User: What does the starting design look like, and how does it sit on its target, a gelsolin-like domain-containing protein from Protostomia?

Target sequence: MNRVDPAFARVDAKRAGFYVWRIENMQVVPIAKEFYGEFFRGDSYIVLSIKDVRGLDSHVHFWLGNDTSQDEAGVAAYKSVELDDLLGGSPVEHREVEGHESRRFLGYFPNGIK

Starting nanobody: QVQLVESGGGLVQAGGSLRLSCAASGFTSDFSLVHWYRQAPGKEREWVAAILLSGGGTHYADSVKGRFTISRDNAKNTVYLQMNSLKPEDTAVYYCNVVEFPDGSRLRRYWGQGTQVTVSS

Co-folded model of the target and the binder:
């Protein structure tokens, strides 16, 4: 029996989707869509992109703010593994660092990130 | 490339302590997550604790918080699970699991063969 964090309960692994979570006080918290792209340097975030172009193509990014604690970075890593297990091990995993984000990650936010 | 050697299991009386070791080699990145899992007879494997090697961030299942401590010794490339106040319910085979995070690819997971912990009343 896989344990699934309630924050991931809305994830539909079989459909295209885009999800953002923040690590707050060592807990994974879903972010409302109006706050997508707002990243605080003291926090860590998990972003899941599922696209359905010639089959499902899943990418998990964990974004580490420059001031995030080692404990919060640990939660981001641990919960990214849990999310990967939920998706059957199929996601490509990306480590994103504040100020050095990949083009793929930046492309999710057409108005840029803050 | 990652090789795992577990040790430290055995028979111990309830209330006692054991320290499990997971010696890992072949790491190419300091951004790896080490877990301890356990599996009792007739039950599913359950997660116990995790540590991030790059910074020492630690996490515990509720059933072991306050009794178990996960730690690392980078000089020996070894992760430990200190188990105190052991209960018969802690009886299980304990497994070390390493997850590497290769950037731009799928996670890589490695498992040890397990070490038996038996807690008698």
């Amino acid at each position: 029996m896989n344990r699934v964090d309630p924050a991931f309960a809305r994830v539909d692994a079989k459909r295209a989707g885009f999800y953002v979570w923040r690590i707050e006080n060592m807990q994974v918290v879903p972010i409302a869509k109006e706050f997508y792209g707002e990243f605080f340097r003291g926090d860590s975030y998990i972003v899941l992109s599922i696209k359905d172009v010639r089959g499902l193509d899943s990418h998990v990014h964990f974004w580490l703010g420059n001031d995030t604690s080692q404990d919060e970075a640990g939660v981001a890593a641990y919960k990214s593994v849990e999310l990967d297990d939920l998706l059957g091990g199929s996601p490509v995993e990306h480590r994103e660092v504040e100020g050095h984000e990949s083009r793929r990650f930046l492309g999710y936010f057409p108005n840029g990130i803050k | 490339q990652v090789q795992l050697v577990e040790s430290g299991g055995g028979l111990v009386q309830a209330g006692g302590s054991l320290r499990l070791s997971c010696a890992a080699s072949g790491f190419t990145s300091d951004f790896s997550l080490v877990h301890w899992y356990r599996q009792a007879p007739g039950k599913e494997r359950e997660w116990v604790a995790a540590i991030l090697l790059s910074g020492g961030g630690t996490h515990y299942a509720d059933s072991v918080k306050g009794r178990f401590t996960i730690s690392r010794d980078n000089a020996k490339n070894t992760v430990y699970l200190q188990m105190n106040s052991l209960k018969p319910e802690d009886t299980a085979v304990y497994y070390c699991n390493v997850v590497e995070f290769p950037d731009g690819s799928r996670l890589r997971r490695y498992w040890g063969q397990g070490t038996q912990v038996t807690v008698s009343s």

Reply: The structures and binding changes are all a model's predictions, not measurements. Numbering is sequential along each chain, with no antibody scheme.

The binder covers a target helix and neighbouring strands. Its Leu33, His35 and Trp47 gather around target Tyr78, while its Phe31 and Phe101 meet target Phe62 and Ala77. CDR3 forms backbone hydrogen bonds with target Glu93, and its Arg109 makes salt bridges to target Asp84 and Asp85. This design is the first reference for comparison.

User: Can L107A be regarded as beneficial for engaging the target?

Reply: Yes, it is predicted to be beneficial. In CDR3, Leu107 lies against target Val81, Asp84 and Glu93. Alanine keeps only Glu93 but adds a backbone hydrogen bond to it. The pose shifts: binder His35 reaches target Val81 and binder Tyr37 hydrogen-bonds to target Asp85, though binder His59 and Phe101 give up some helix contacts. The smaller side chain may let the loop settle against the strand. This design becomes the reference.

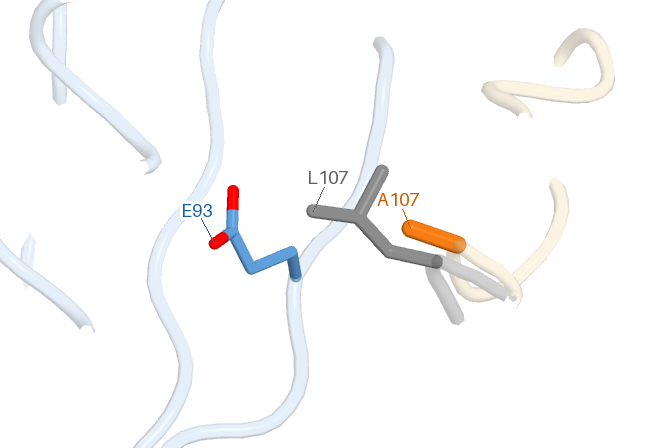
L107A beside target Glu93, with the old binder laid onto the new pose, the old side chain gray, the new one orange and target residues blue. Only one of the repeated predictions is pictured each time, with dashes for its possible hydrogen bonds; a bond that most other predictions lack is treated as absent in the text.

User: If the binder carried V99L, would its binding get stronger?

Reply: No, it is predicted to weaken greatly. In CDR3, Val99 only grazes target Val81, and leucine makes fuller contact. However, binder Tyr37 loses its packing against target Asp85, and binder Phe101 loses a backbone hydrogen bond to target Arg95. Leucine's shape may unsettle its neighbours. The reference stays.

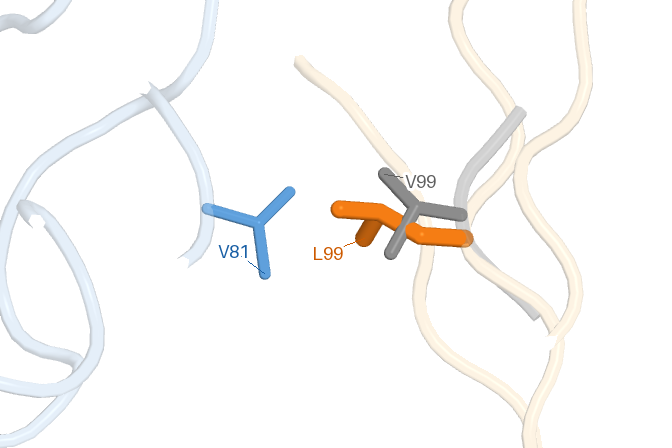
V99L beside target Val81.

User: Does S105P reduce the binder's affinity?

Reply: Yes, predicted affinity decreases, so it is dropped. Ser105 in CDR3 brushes target Glu93, His94 and Arg95, whereas proline makes no lasting contact. The bond between binder Phe101 and target Arg95 disappears again. Proline restricts the backbone and lacks an amide hydrogen, which may not suit this point in the loop.

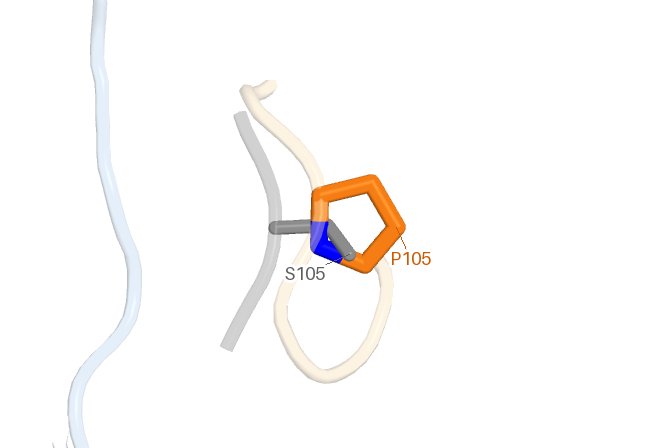
S105P, with no target residue near enough to draw.

User: Can F31Q with G104K be regarded as beneficial?

Reply: No, the pair is predicted to be detrimental. In CDR1, Phe31 touches target Phe62, Ala77 and Arg95; glutamine keeps only Arg95, with a hydrogen bond. In CDR3, Lys104 reaches target His100 but gives up glycine's backbone bond to target Arg95. Binder Arg106 also ends up near the like-charged target Arg104. Either replacement could be responsible, and neither is kept.

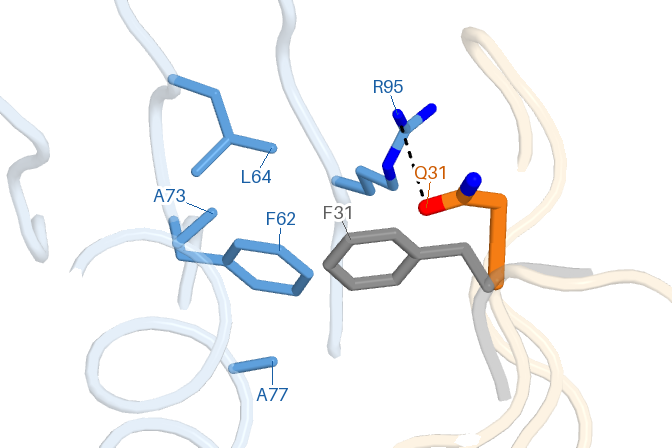
F31Q among target Phe62, Leu64, Ala73, Ala77 and Arg95.

User: With S54N and G56Q, would binding get stronger?

Reply: No, it is expected to weaken, leaving the reference unchanged. In CDR2, Ser54 has a hydrogen bond to target Gln70 involving the backbone, while asparagine merely grazes that residue. Gly56 skims target Gln70, Asp71 and Gly74, but glutamine finds no stable partner. The longer polar side chains seem to fit the start of the helix less well.

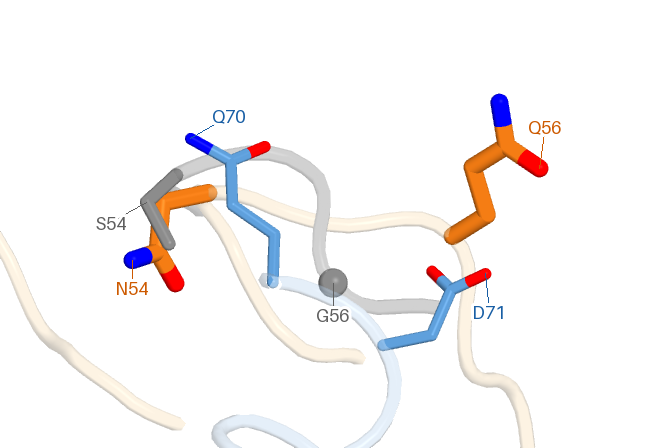
S54N and G56Q near target Gln70 and Asp71.

User: Does F31A reduce affinity?

Reply: Yes, computed affinity falls sharply. Alanine loses the ring's contacts with target Phe62 and Ala77 and scarcely reaches target Arg95, to which binder Phe101 also loses its backbone bond. This lone replacement suggests that a large ring is needed to cover the hydrophobic patch between helix and strands. Phe31 stays.

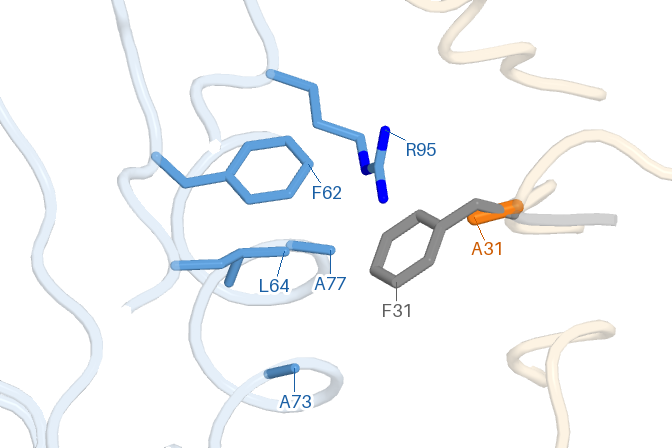
F31A facing target Phe62, Leu64, Ala73, Ala77 and Arg95.

User: Can R109P be regarded as beneficial?

Reply: No, it is predicted to be highly detrimental and is discarded. Arg109 in CDR3 pairs with target Asp84 and Asp85. With proline, the binder cannot be placed reliably, so its new contacts are unknown. Losing the positive charge, constraining the backbone, or both could be the cause.

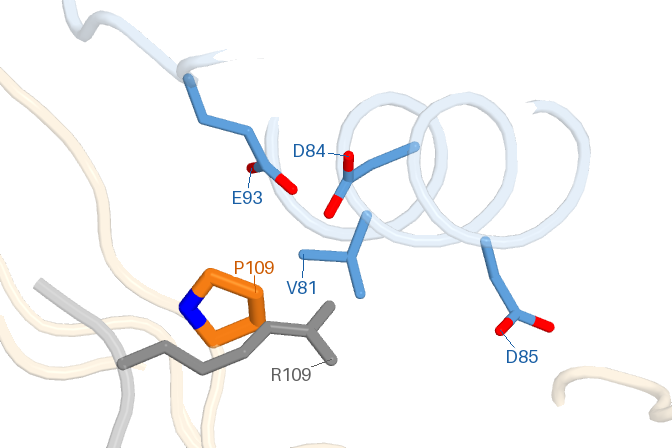
R109P with target Val81, Asp84, Asp85 and Glu93.

User: If the binder carried L33Y and D103G, would binding get stronger?

Reply: No, it is predicted to weaken greatly. Leu33 in CDR1 rests against target Tyr78 and Val81, and Asp103 in CDR3 lightly touches target Arg95 and Val97. The new design has no trustworthy pose. Tyrosine might crowd the helix, or glycine might loosen the loop, but their effects cannot be separated. Neither is kept.

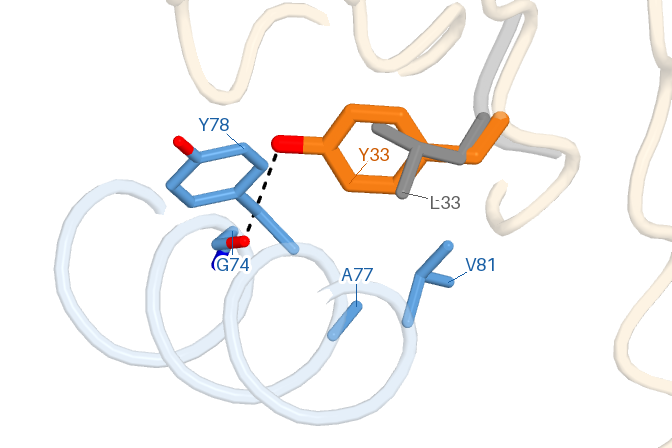
L33Y with target Gly74, Ala77, Tyr78 and Val81.

User: Do S54A and G55R reduce affinity?

Reply: Yes, modelled affinity drops steeply. Ala54 loses serine's hydrogen bond to target Gln70, although Arg55 forms a backbone bond there where glycine only grazed. Binder Tyr37 also loses its packing against target Asp85. Exchanging one CDR2 bond for another does not clearly explain so large a loss. The reference stands.

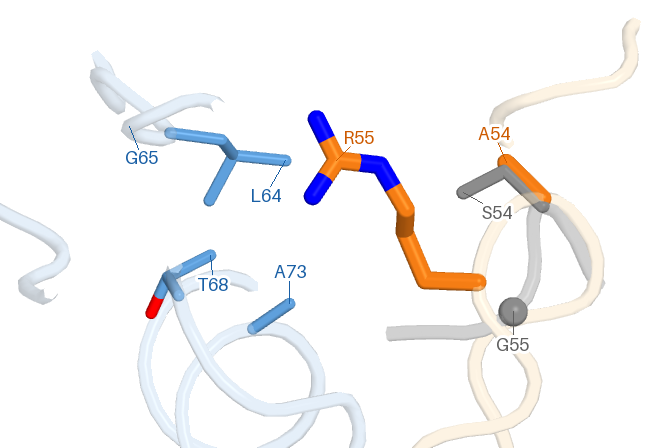
G55R and S54A near target Leu64, Gly65, Thr68 and Ala73, with the old binder laid onto the new pose.

User: Can G56F be regarded as beneficial?

Reply: No, it is predicted to be detrimental, so glycine remains. Its light contacts with target Gln70, Asp71 and Gly74 vanish, and the ring gains no dependable partner. As with glutamine here, a side chain may disturb a CDR2 turn that relies on glycine's flexibility.

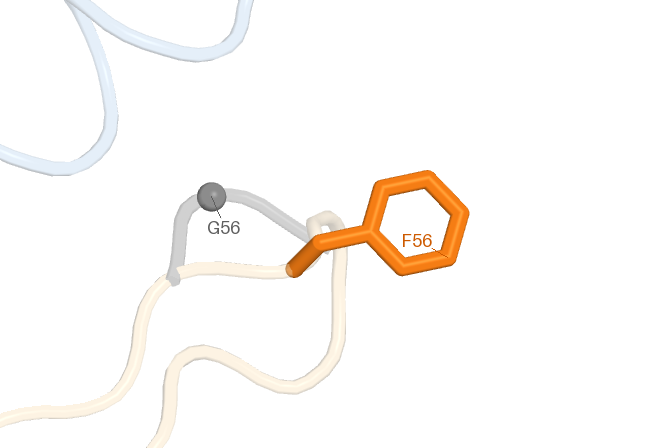
G56F, with the old binder laid onto the new pose and no target residue near enough to draw.

User: With L52I and G104M, would binding get stronger?

Reply: No, it is expected to weaken, and both are dropped. In CDR2, Ile52 sits against target Gly74 and Tyr78, where leucine only brushed Gly74. Met104, like lysine earlier, trades the backbone bond to target Arg95 for contact with target His100. Binder Phe31 leaves target Phe62 and Ala77, and binder Phe101 loses its bond to target Arg95. Position 104 is a suspect, but is never changed alone.

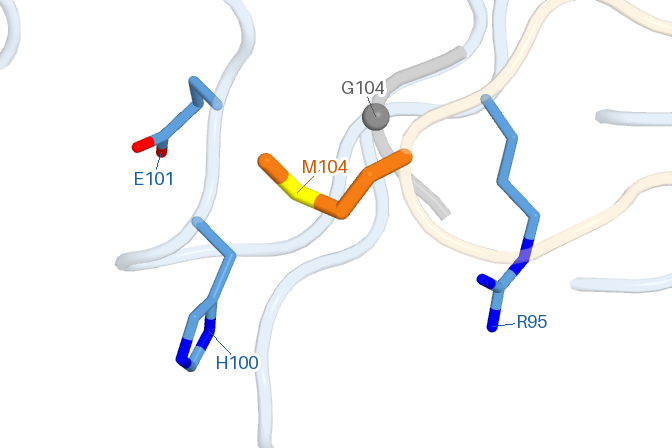
G104M near target Arg95, His100 and Glu101.

User: Does R106P reduce affinity?

Reply: No, predicted affinity increases. Arg106 in CDR3 touches target Val92, while proline lies against both Val92 and His94. Binder Tyr37 gains a hydrogen bond to target Arg3, and binder Val99 closes on target Val81. The compact ring plausibly fits this strand surface and steadies the loop, unlike proline at 105. The reference now carries L107A and R106P.

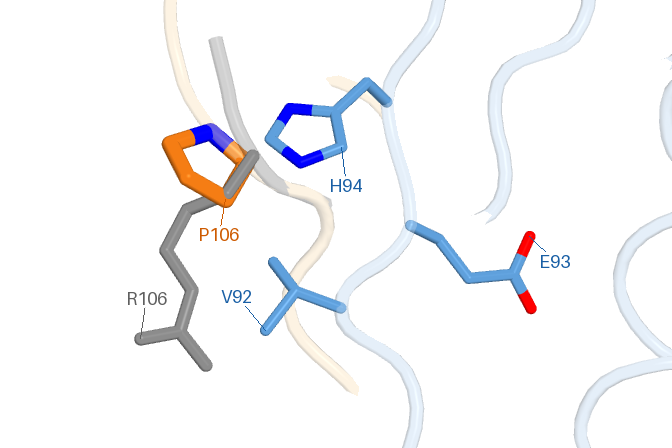
R106P beside target Val92, Glu93 and His94.

User: Can V99H with R109K be regarded as beneficial?

Reply: Yes, the pair is predicted to be beneficial. His99 keeps valine's contact with target Val81 and adds a hydrogen bond to target Glu93, which leucine's side chain could not offer. Arg109 in the reference pairs with target Asp85. Lysine pairs with target Asp84 instead, hydrogen-bonds to the backbone of target Gly89 and Pro91, and leans on Glu93. Both seem suited to this acidic region, though neither can be credited separately. Both join the reference.

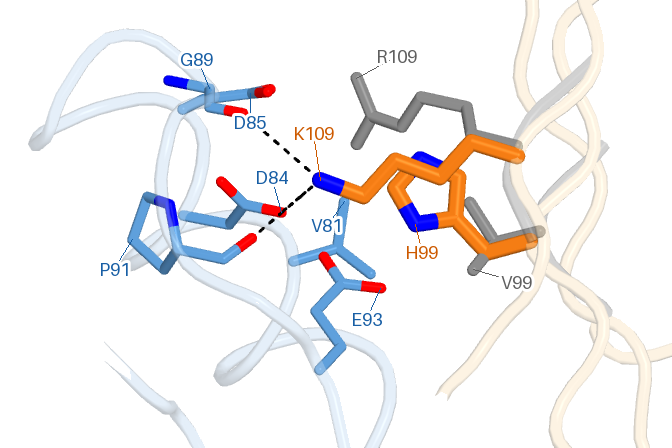
R109K and V99H among target Val81, Asp84, Asp85, Gly89, Pro91 and Glu93.

User: If the binder carried H59E, would binding get stronger?

Reply: No, it is predicted to weaken greatly. Both side chains touch target Tyr78 from CDR2, but with glutamate, binder Trp47 loses a backbone hydrogen bond to target Asn2. The contacts explain little; a negative charge may be a poor substitute for a ring beside the tyrosine. His59 stays.

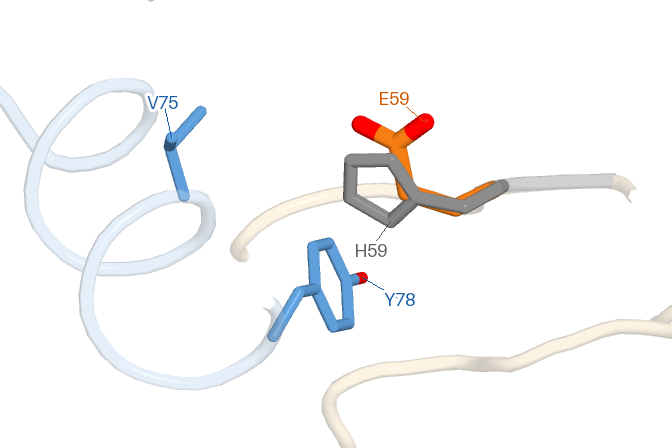
H59E near target Val75 and Tyr78.

User: Do F31I and G56H reduce affinity?

Reply: Yes, computed affinity decreases sharply, and the reference holds. Phe31 now spans target Phe62, Leu64, Ala77 and Arg95, but isoleucine keeps only Arg95. His56 grazes target Gln70, losing glycine's touch on Asp71, and binder Ser54 loses its bond to Gln70. Both positions have already fared worse when changed alone, so both may contribute.

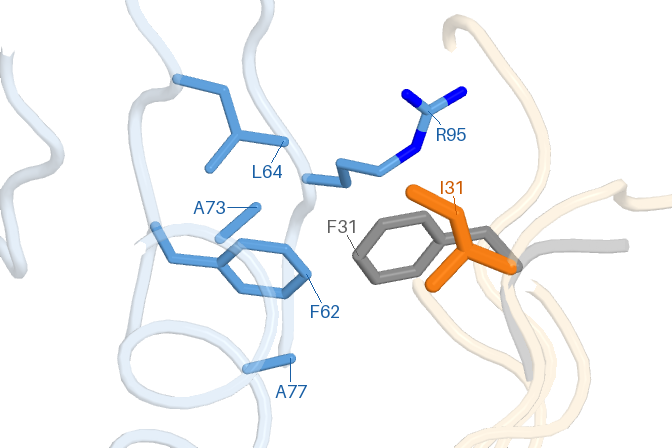
F31I facing target Phe62, Leu64, Ala73, Ala77 and Arg95.

User: Can T28I with G55S be regarded as beneficial?

Reply: No, the pair is predicted to be about neutral and is not adopted. Position 28 in CDR1 makes no consistent target contact with either side chain. Ser55 touches target Gln70 more fully than glycine, but binder Ser54 loses its bond there, and binder Leu33 exchanges target Val81 for Ala77. These changes may roughly cancel.

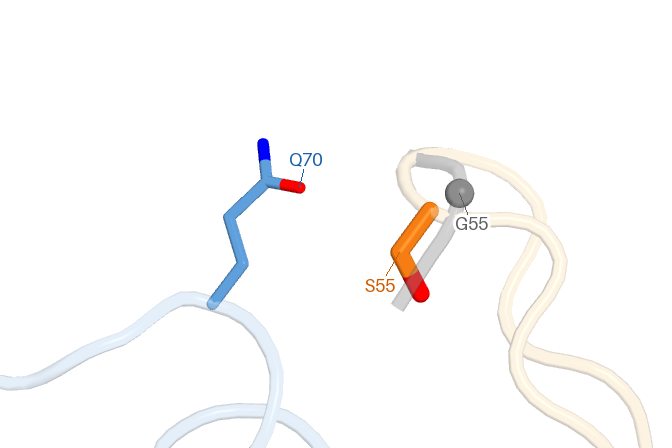
G55S beside target Gln70.

User: Which design is best overall?

Reply: The one carrying V99H, R106P, L107A and R109K, all in CDR3. It is predicted to bind far better than the start, with a confidently modelled interface.

Final sequence: QVQLVESGGGLVQAGGSLRLSCAASGFTSDFSLVHWYRQAPGKEREWVAAILLSGGGTHYADSVKGRFTISRDNAKNTVYLQMNSLKPEDTAVYYCNVHEFPDGSPARKYWGQGTQVTVSS

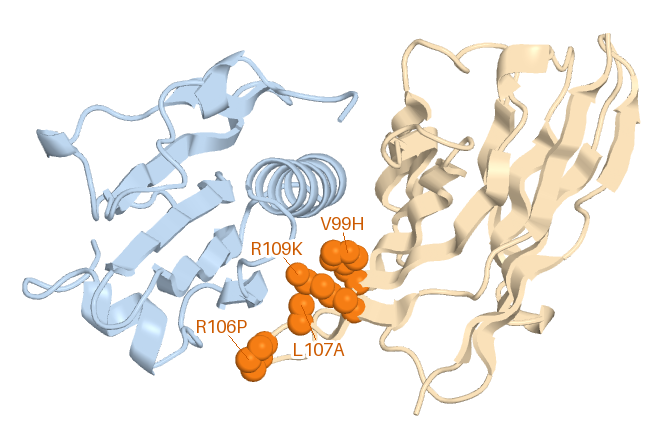
The final complex, with the target pale blue, the binder pale orange and the side chains that differ from the start as orange spheres.

User: What does this target want from a binder?

Reply: The predictions favor an aromatic ring at binder position 31, covering target Phe62, Leu64, Ala77 and Arg95, with Phe101 alongside. They keep binder Leu33, Trp47 and His59 around target Tyr78, and framework Tyr37 hydrogen-bonded to target Arg3 and Asp85.

Along the target strand from Val92 to Arg95, they favor compact CDR3 residues, proline at 106 and alanine at 107, with backbone hydrogen bonds from binder Ala107 and Phe101. Facing target Asp84 and Glu93, they favor a positive lysine at 109 together with a hydrogen-bonding histidine at 99.

They argue against removing the ring at 31, replacing Gly56, or using glutamate at 59, leucine at 99, or proline at 105 or 109. Large side chains at 33, 55 and 104 are also suspect, though seen only in paired replacements. An added local contact often fails to help when backbone bonds elsewhere are lost.